Designing a minibinder against a nuclear transport factor 2 family protein

The target is a nuclear transport factor 2 family protein from Streptomyces.

Target sequence: MTLSAPTPLTEHARRPRLTSARAESLVRRWHRSLTDRRPLDELTAHLTNGLRLDLPSGVVRGVEGFRRWYEAGDLLPLAGHAVALTGVDVRLLSPLHAEVTTTTITGPGAVPTRHEWWVVRQPDGPRIRTISVRQPAVAPAAARTALLSA

Starting binder sequence: MSDRFRGLERFVEDVRYGLGRLGVEFVAELRRAESREEFDELLEDAFERFIAIDDRLGKIAEKYGLNDEIDAIVRRVLIDVLRTARILEERYD

Predicted starting complex, target first:
Amino acid sequence: MTLSAPTPLTEHARRPRLTSARAESLVRRWHRSLTDRRPLDELTAHLTNGLRLDLPSGVVRGVEGFRRWYEAGDLLPLAGHAVALTGVDVRLLSPLHAEVTTTTITGPGAVPTRHEWWVVRQPDGPRIRTISVRQPAVAPAAARTALLSA
Amino acid sequence: MSDRFRGLERFVEDVRYGLGRLGVEFVAELRRAESREEFDELLEDAFERFIAIDDRLGKIAEKYGLNDEIDAIVRRVLIDVLRTARILEERYD
């Protein structure tokens, strides 16, 4: 049992900056929570009020829009087939903003789906601002060849 | 009907103007920084303010169905400030 009080920060110190590790950790945990169909409150706790999801089926806007989308149950365009993220690349845009690119693969021979995320640091921690589903990372000819040679 | 559209258009224009001014003010503050430490502190403070405003605007935009318009404005201001901040940061290299 830890009894120590936290050490006070200096007068210049602020809440921790957004780092690549923190952005990646948020994105991986949130994606896992989505694929595991965790309770809605656990997912929305990590979203901004201005959330935007750009999905093939349309745009989901705000936390209430996310709630309706999540309860409708067709999570595949964002979650994939419950396979862990296969690639995560973080680009820090500022001390408080990150762009995260992830790849989801939905089984043997499936074309990888790329997602781009914006993560922002709010006072109580990092939050997801935007997720956009993108076209496959490879050219169509290369993707077709990969599928055929599996 | 017509008045409602004008009210929403005015709100979007007020946001565009207000966020545009905020971006100019952030850059002006960054230009006046006298050390790398001061520059970093001002940059972090500016983005903390920007993120808070964006979050509040997100709530309002959802209520009125203006998410696309507001999000586009927010992204443009953020990108412009980030680009300018990177240029100004080179002063301390």
């Amino acid at each position: 049992m830890t009894l120590s009080a936290p050490t006070p920060l200096t007068e210049h110190a602020r809440r921790p900056r957004l780092t690549s590790a923190r952005a990646e950790s948020l994105v991986r945990r949130w994606h896992r929570s989505l694929t595991d169909r965790r309770p809605l409150d656990e997912l929305t706790a990590h979203l901004t009020n201005g959330l935007r999801l750009d999905l093939p089926s349309g745009v989901v806007r705000g936390v209430e829009g996310f709630r309706r989308w999540y309860e409708a149950g067709d999570l595949l365009p964002l979650a994939g087939h419950a396979v862990a993220l296969t690639g995560v690349d973080v680009r820090l845009l500022s001390p408080l903003h990150a762009e995260v690119t992830t790849t989801t693969i939905t089984g043997p021979g499936a074309v990888p789906t790329r997602h781009e995320w914006w993560v922002v640091r709010q006072p109580d921690g990092p939050r997801i601002r935007t997720i956009s589903v993108r076209q496959p990372a490879v050219a169509p000819a290369a993707a077709r060849t990969a599928l055929l040679s599996a | 009907m017509s008045d409602r559209f004008r009210g929403l258009e005015r709100f979007v224009e007020d946001v565009r103007y207000g966020l545009g001014r905020l971006g100019v003010e952030f850059v002006a503050e960054l230009r006046r920084a006298e050390s790398r430490e001061e520059f970093d502190e001002l940059l972090e403070d500016a983005f903390e303010r920007f993120i808070a405003i964006d979050d509040r605007l997100g709530k309002i935009a959802e209520k009125y169905g203006l998410n696309d318009e507001i999000d586009a404005i927010v992204r443009r201001v953020l990108i412009d400030v980030l680009r300018t901040a990177r240029i100004l940061e080179e002063r301390y290299d």

All structures and outcomes described here are model predictions, not experimental measurements.

1. The substitution F to Y at position 47, in the binder's second helix, is computed to be strongly unfavorable. F47 rests against target S94, L96 and H97, whereas Y47 keeps only L96, and binder I51 also loses touch with target H97. Tyrosine adds only a hydroxyl, so this site probably has trouble accommodating a longer ring with a polar tip. The starting design remains the running best.

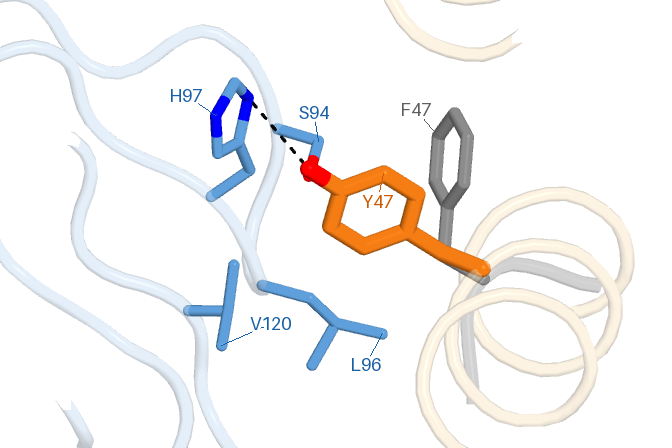
F to Y at position 47 beside target S94, L96, H97 and V120, with the old side chain gray, the new one orange and target residues blue. Only one of the repeated predictions is pictured each time, with dashes for its possible hydrogen bonds; the description keeps to bonds found in a majority of the models.

2. With I to L at position 51, a turn further along, the modelled interaction gets much weaker. I51 lies against target L96, H97 and V120; leucine loses H97, and binder L82 parts from target S94. The two side chains are equal in size and both hydrophobic, which suggests that the position of the branch matters here. I51 stays.

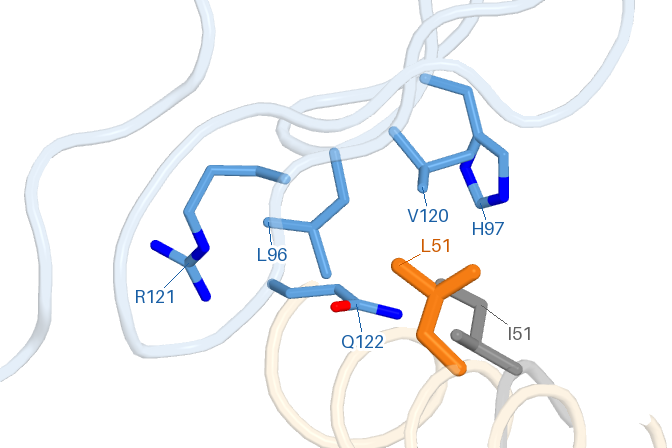
I to L at position 51, with target L96, H97 and V120.

3. Combining E to D at position 62 with L to H at position 78 leaves the modelled interaction about unchanged. In the second helix, E62 hydrogen bonds to the backbone of target E64 and G65, while the shorter aspartate only grazes that region. In the third helix, L78 touches target H97 and W118; histidine gives up W118 but hydrogen bonds to H97. Binder D71 also gains a salt bridge to target R52. Gains may offset losses, and neither substitution is kept.

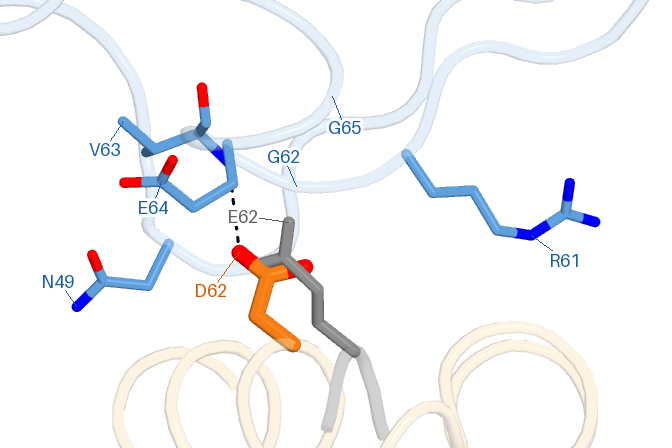
E to D at position 62, with target N49 and R61 through G65.

4. E to N at position 41 and E to Y at position 48, both in the second helix, are together computed to be very unfavorable. The variant cannot be placed reliably on the target. Beforehand, E41 has no stable contact, whereas E48 forms salt bridges with target R15 and R121 and touches L96. Losing that charge pairing is the likelier cause, though the trial does not isolate it. Both are discarded.

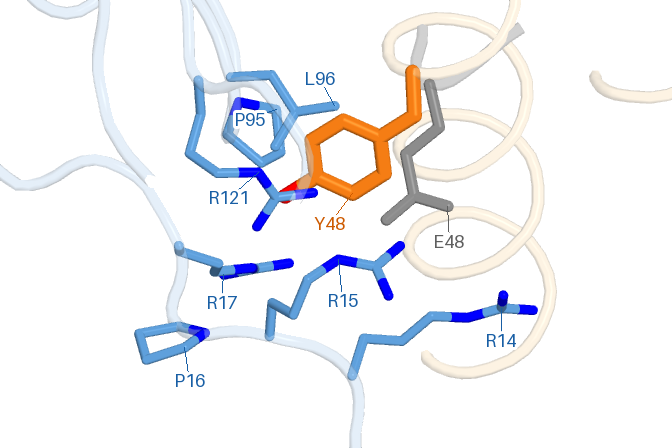
E to Y at position 48, overlaid on the earlier design's pose, with target R15, L96 and R121.

5. Changing E to K at position 62 makes the modelled interaction far weaker, and no dependable binding arrangement emerges. E62 accepts hydrogen bonds from the backbone of target E64 and G65, near the start of a helix, where negative charge is generally welcome. Lysine cannot accept those bonds and brings positive charge near target R61, so the reversal is a plausible cause. E62 is retained.

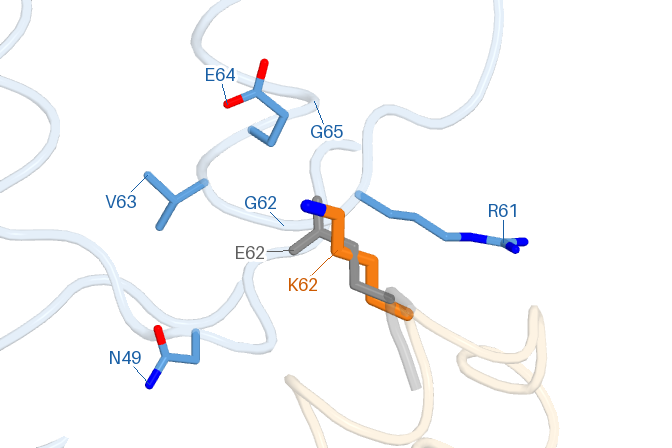
E to K at position 62, near target R61, G62, E64 and G65.

6. G to T at position 58, in the second helix, is computed to be highly unfavorable. The glycine just brushes target N49 and G50, and with threonine the binder's placement becomes uncertain. Having no side chain, glycine may permit a close approach to this target loop that a branched residue obstructs. The running best keeps G58.

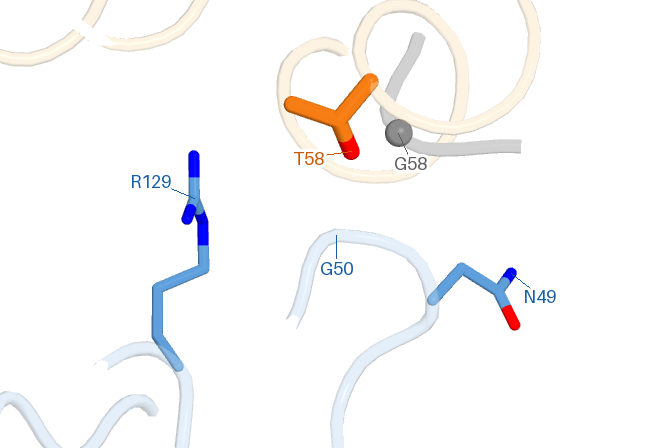
G to T at position 58, with target N49, G50 and R129.

7. After E to R at position 44 and E to K at position 48, the modelled interaction weakens sharply. These second-helix glutamates form salt bridges, E44 with target R17 and E48 with target R15 and R121. All of those bridges disappear: R44 leans on target P95 and L96, and K48 hardly reaches L96. Positive side chains probably suit this arginine-rich patch poorly, although the blame cannot be divided between them. Neither is carried forward.

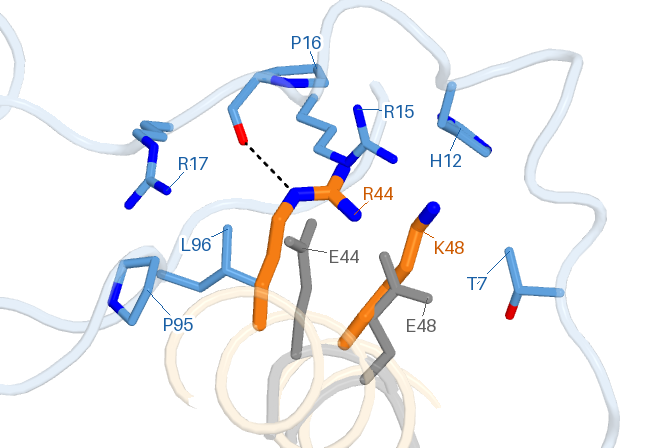
E to R at position 44 and E to K at position 48, with target R15, R17, P95 and L96.

8. The substitution K to N at position 59 is computed to be strongly unfavorable. K59, in the second helix, lies against target N49, but the shorter asparagine finds no lasting partner. The binder shifts, its E62 leaves the backbone of target E64 and G65 for R61, and its R75 pairs with target E99. The long lysine may help hold the helix in register, and it stays.

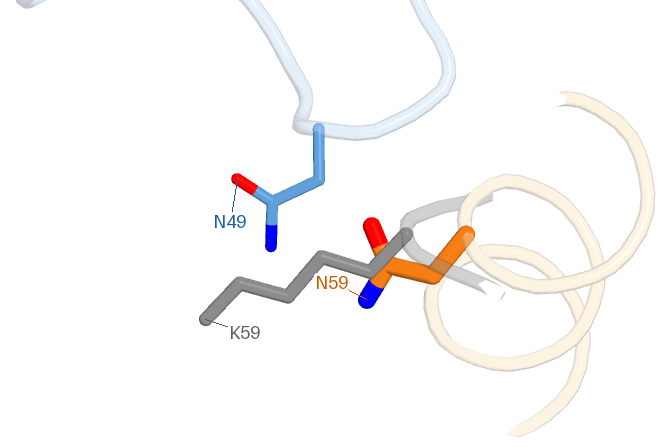
K to N at position 59, beside target N49.

9. With F to E at position 5 and N to L at position 67, the modelled interaction gets stronger. Position 5, in the first helix, has no stable target contact before or after. Position 67, in the third, touches target R61 in both forms, and binder D68 now also nestles against that arginine. Leucine may suit the hydrocarbon stretch of R61 or steady its own helix, while E5 may complement the target's positive charges from afar. Neither can be credited alone, and both enter the new running best.

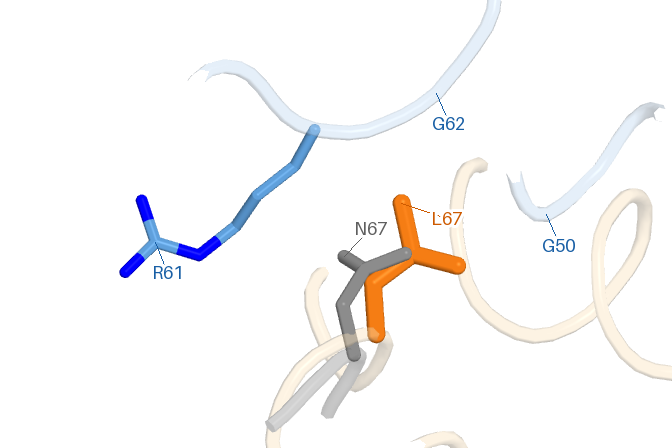
N to L at position 67, with target G50, R61 and G62.

10. Pairing F to Y at position 47 with R to Q at position 75 is computed to be very unfavorable. The binder shifts, and its residues 47, 51 and 78 all lose contact with target H97. In the third helix, Q75 lacks the contact that R75 makes with target W118. Given trial 1, the tyrosine could account for the result, leaving the effect of glutamine unknown. The pair is dropped.

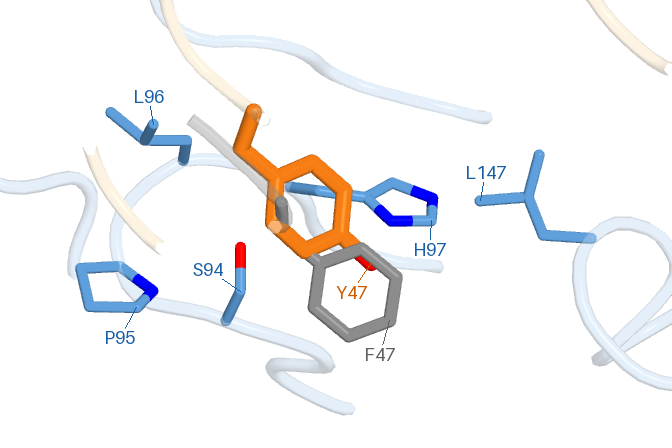
F to Y at position 47, with target S94, P95, L96 and H97.

11. E to I at position 44 together with L to S at position 82 is computed to be roughly neutral. I44 trades the salt bridge to target R17 for packing against R15, R17 and P95. In the third helix, S82 replaces leucine's nonpolar contact with target L93 with a hydrogen bond to that residue's backbone. Both exchanges could be harmless, or they could cancel. The running best is unchanged.

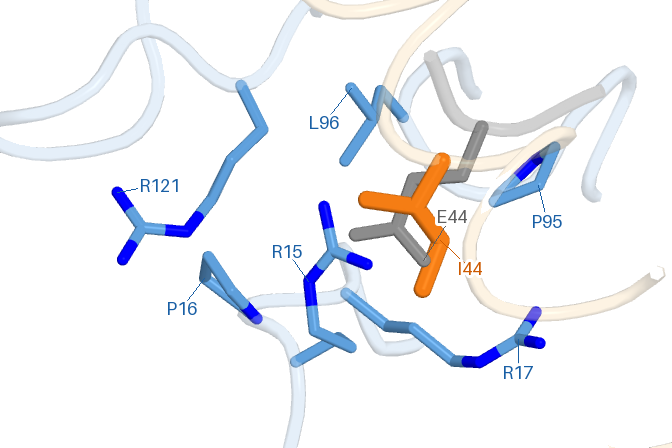
E to I at position 44, with target R15, R17, P95 and L96.

12. With L to A at position 78 and L to D at position 82, the modelled interaction gets weaker. L78 touches target H97 and W118, and L82 touches target L93; neither replacement holds a contact. The binder moves, separating its F47 from target S94 and L96 and its I51 from target H97. The third-helix leucines thus appear to support the second helix's packing, although their separate roles are unresolved. Both leucines stay.

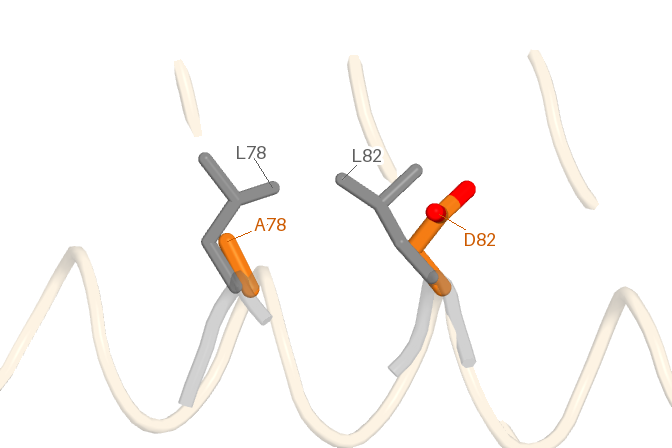
L to A at position 78 and L to D at position 82, with the old binder overlaid on the new pose and no target residue near enough to draw.

13. On its own, E to I at position 44 is computed to be favorable and joins the running best. The salt bridge to target R17 and the contact with L96 give way to packing against R17 and P95, while binder L82 regains target S94. An exposed salt bridge competes with water, so covering the proline and the arginine's stem may be worth more. Trial 11 differs only by S82, which implies that serine cancels this gain.

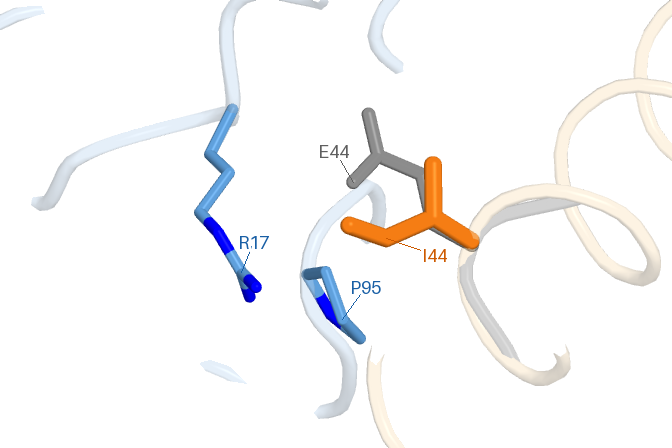
E to I at position 44, with the old binder overlaid on the new pose beside target R17 and P95.

14. F to L at position 47 makes little difference to the modelled interaction. Leucine keeps target L96 and exchanges S94 and H97 for P95. Elsewhere, binder D40 pairs with target R17 and binder R75 meets target W118, while binder I51 loses target V120. An aromatic ring therefore seems dispensable, and tyrosine's problem is more likely its hydroxyl than the lost contacts alone. The running best keeps F47.

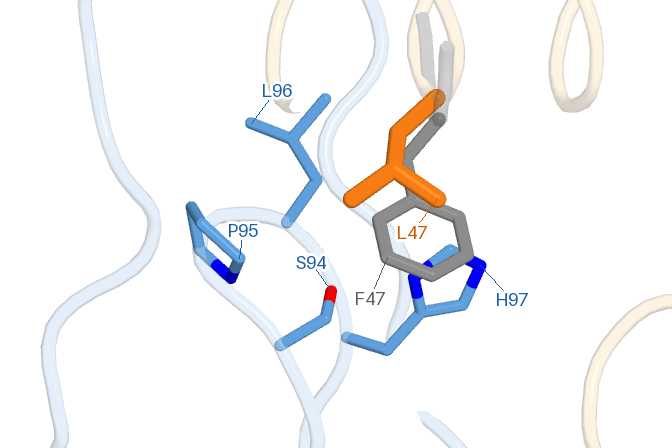
F to L at position 47, with target S94, P95, L96 and H97.

15. R to E at position 16 with Y to R at position 64 is computed to be about neutral. These binder positions, in the first and second helices, have no persistent target contact before or after, which fits the outcome. Binder E62 loses its hydrogen bond to the backbone of target G65 without evident cost. Neither substitution is adopted.

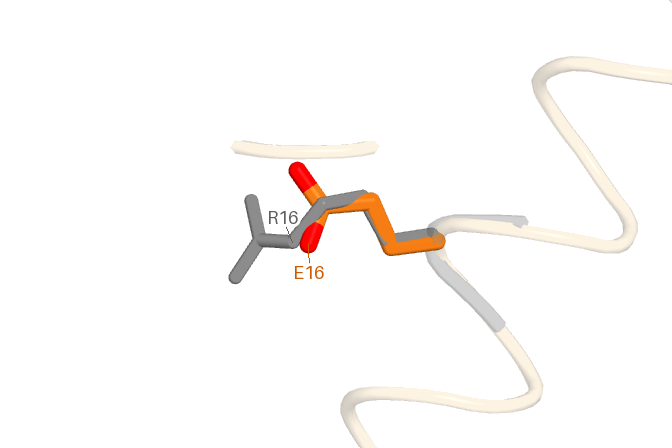
R to E at position 16, with no target residue close enough to show.

The overall best is the design from trial 13, carrying F to E at position 5, E to I at position 44 and N to L at position 67. Its modelled interaction is much stronger than the starting design's, and its interface is predicted with confidence.

Final binder sequence: MSDRERGLERFVEDVRYGLGRLGVEFVAELRRAESREEFDELLIDAFERFIAIDDRLGKIAEKYGLLDEIDAIVRRVLIDVLRTARILEERYD

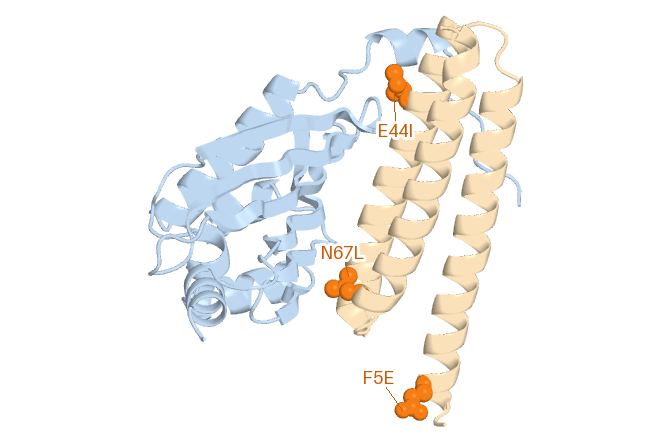
The whole final complex, with the target pale blue, the binder pale orange and side chains that differ from the start as orange spheres.

Against this target, the predictions favor a nonpolar binder face over the stretch from target L93 to H97 and nearby W118 and V120. Binder L43, I44, F47, I51, L78 and L82 supply it. Isoleucine is preferred over glutamate at 44 and over leucine at 51, while 47 accepts phenylalanine or leucine. Leucines serve well at 78 and 82, although histidine at 78 is tolerated alongside D62.

Around that face, the predictions favor acidic side chains: binder E48 for target R15, binder D54 and D71 for target R129, and binder D68 for target R52 and R61. Binder D55 and K59 engage target N49, G58 appears to leave room beside it, and binder E62 meets the target backbone from V63 to G65. Binder E5 and L67 are supported only as a pair.

The predictions argue against tyrosine at 47, leucine at 51, threonine at 58, asparagine at 59 and lysine at 62. On the evidence of paired substitutions, they also discourage giving up the acid at 48 or removing the leucines at 78 and 82 together.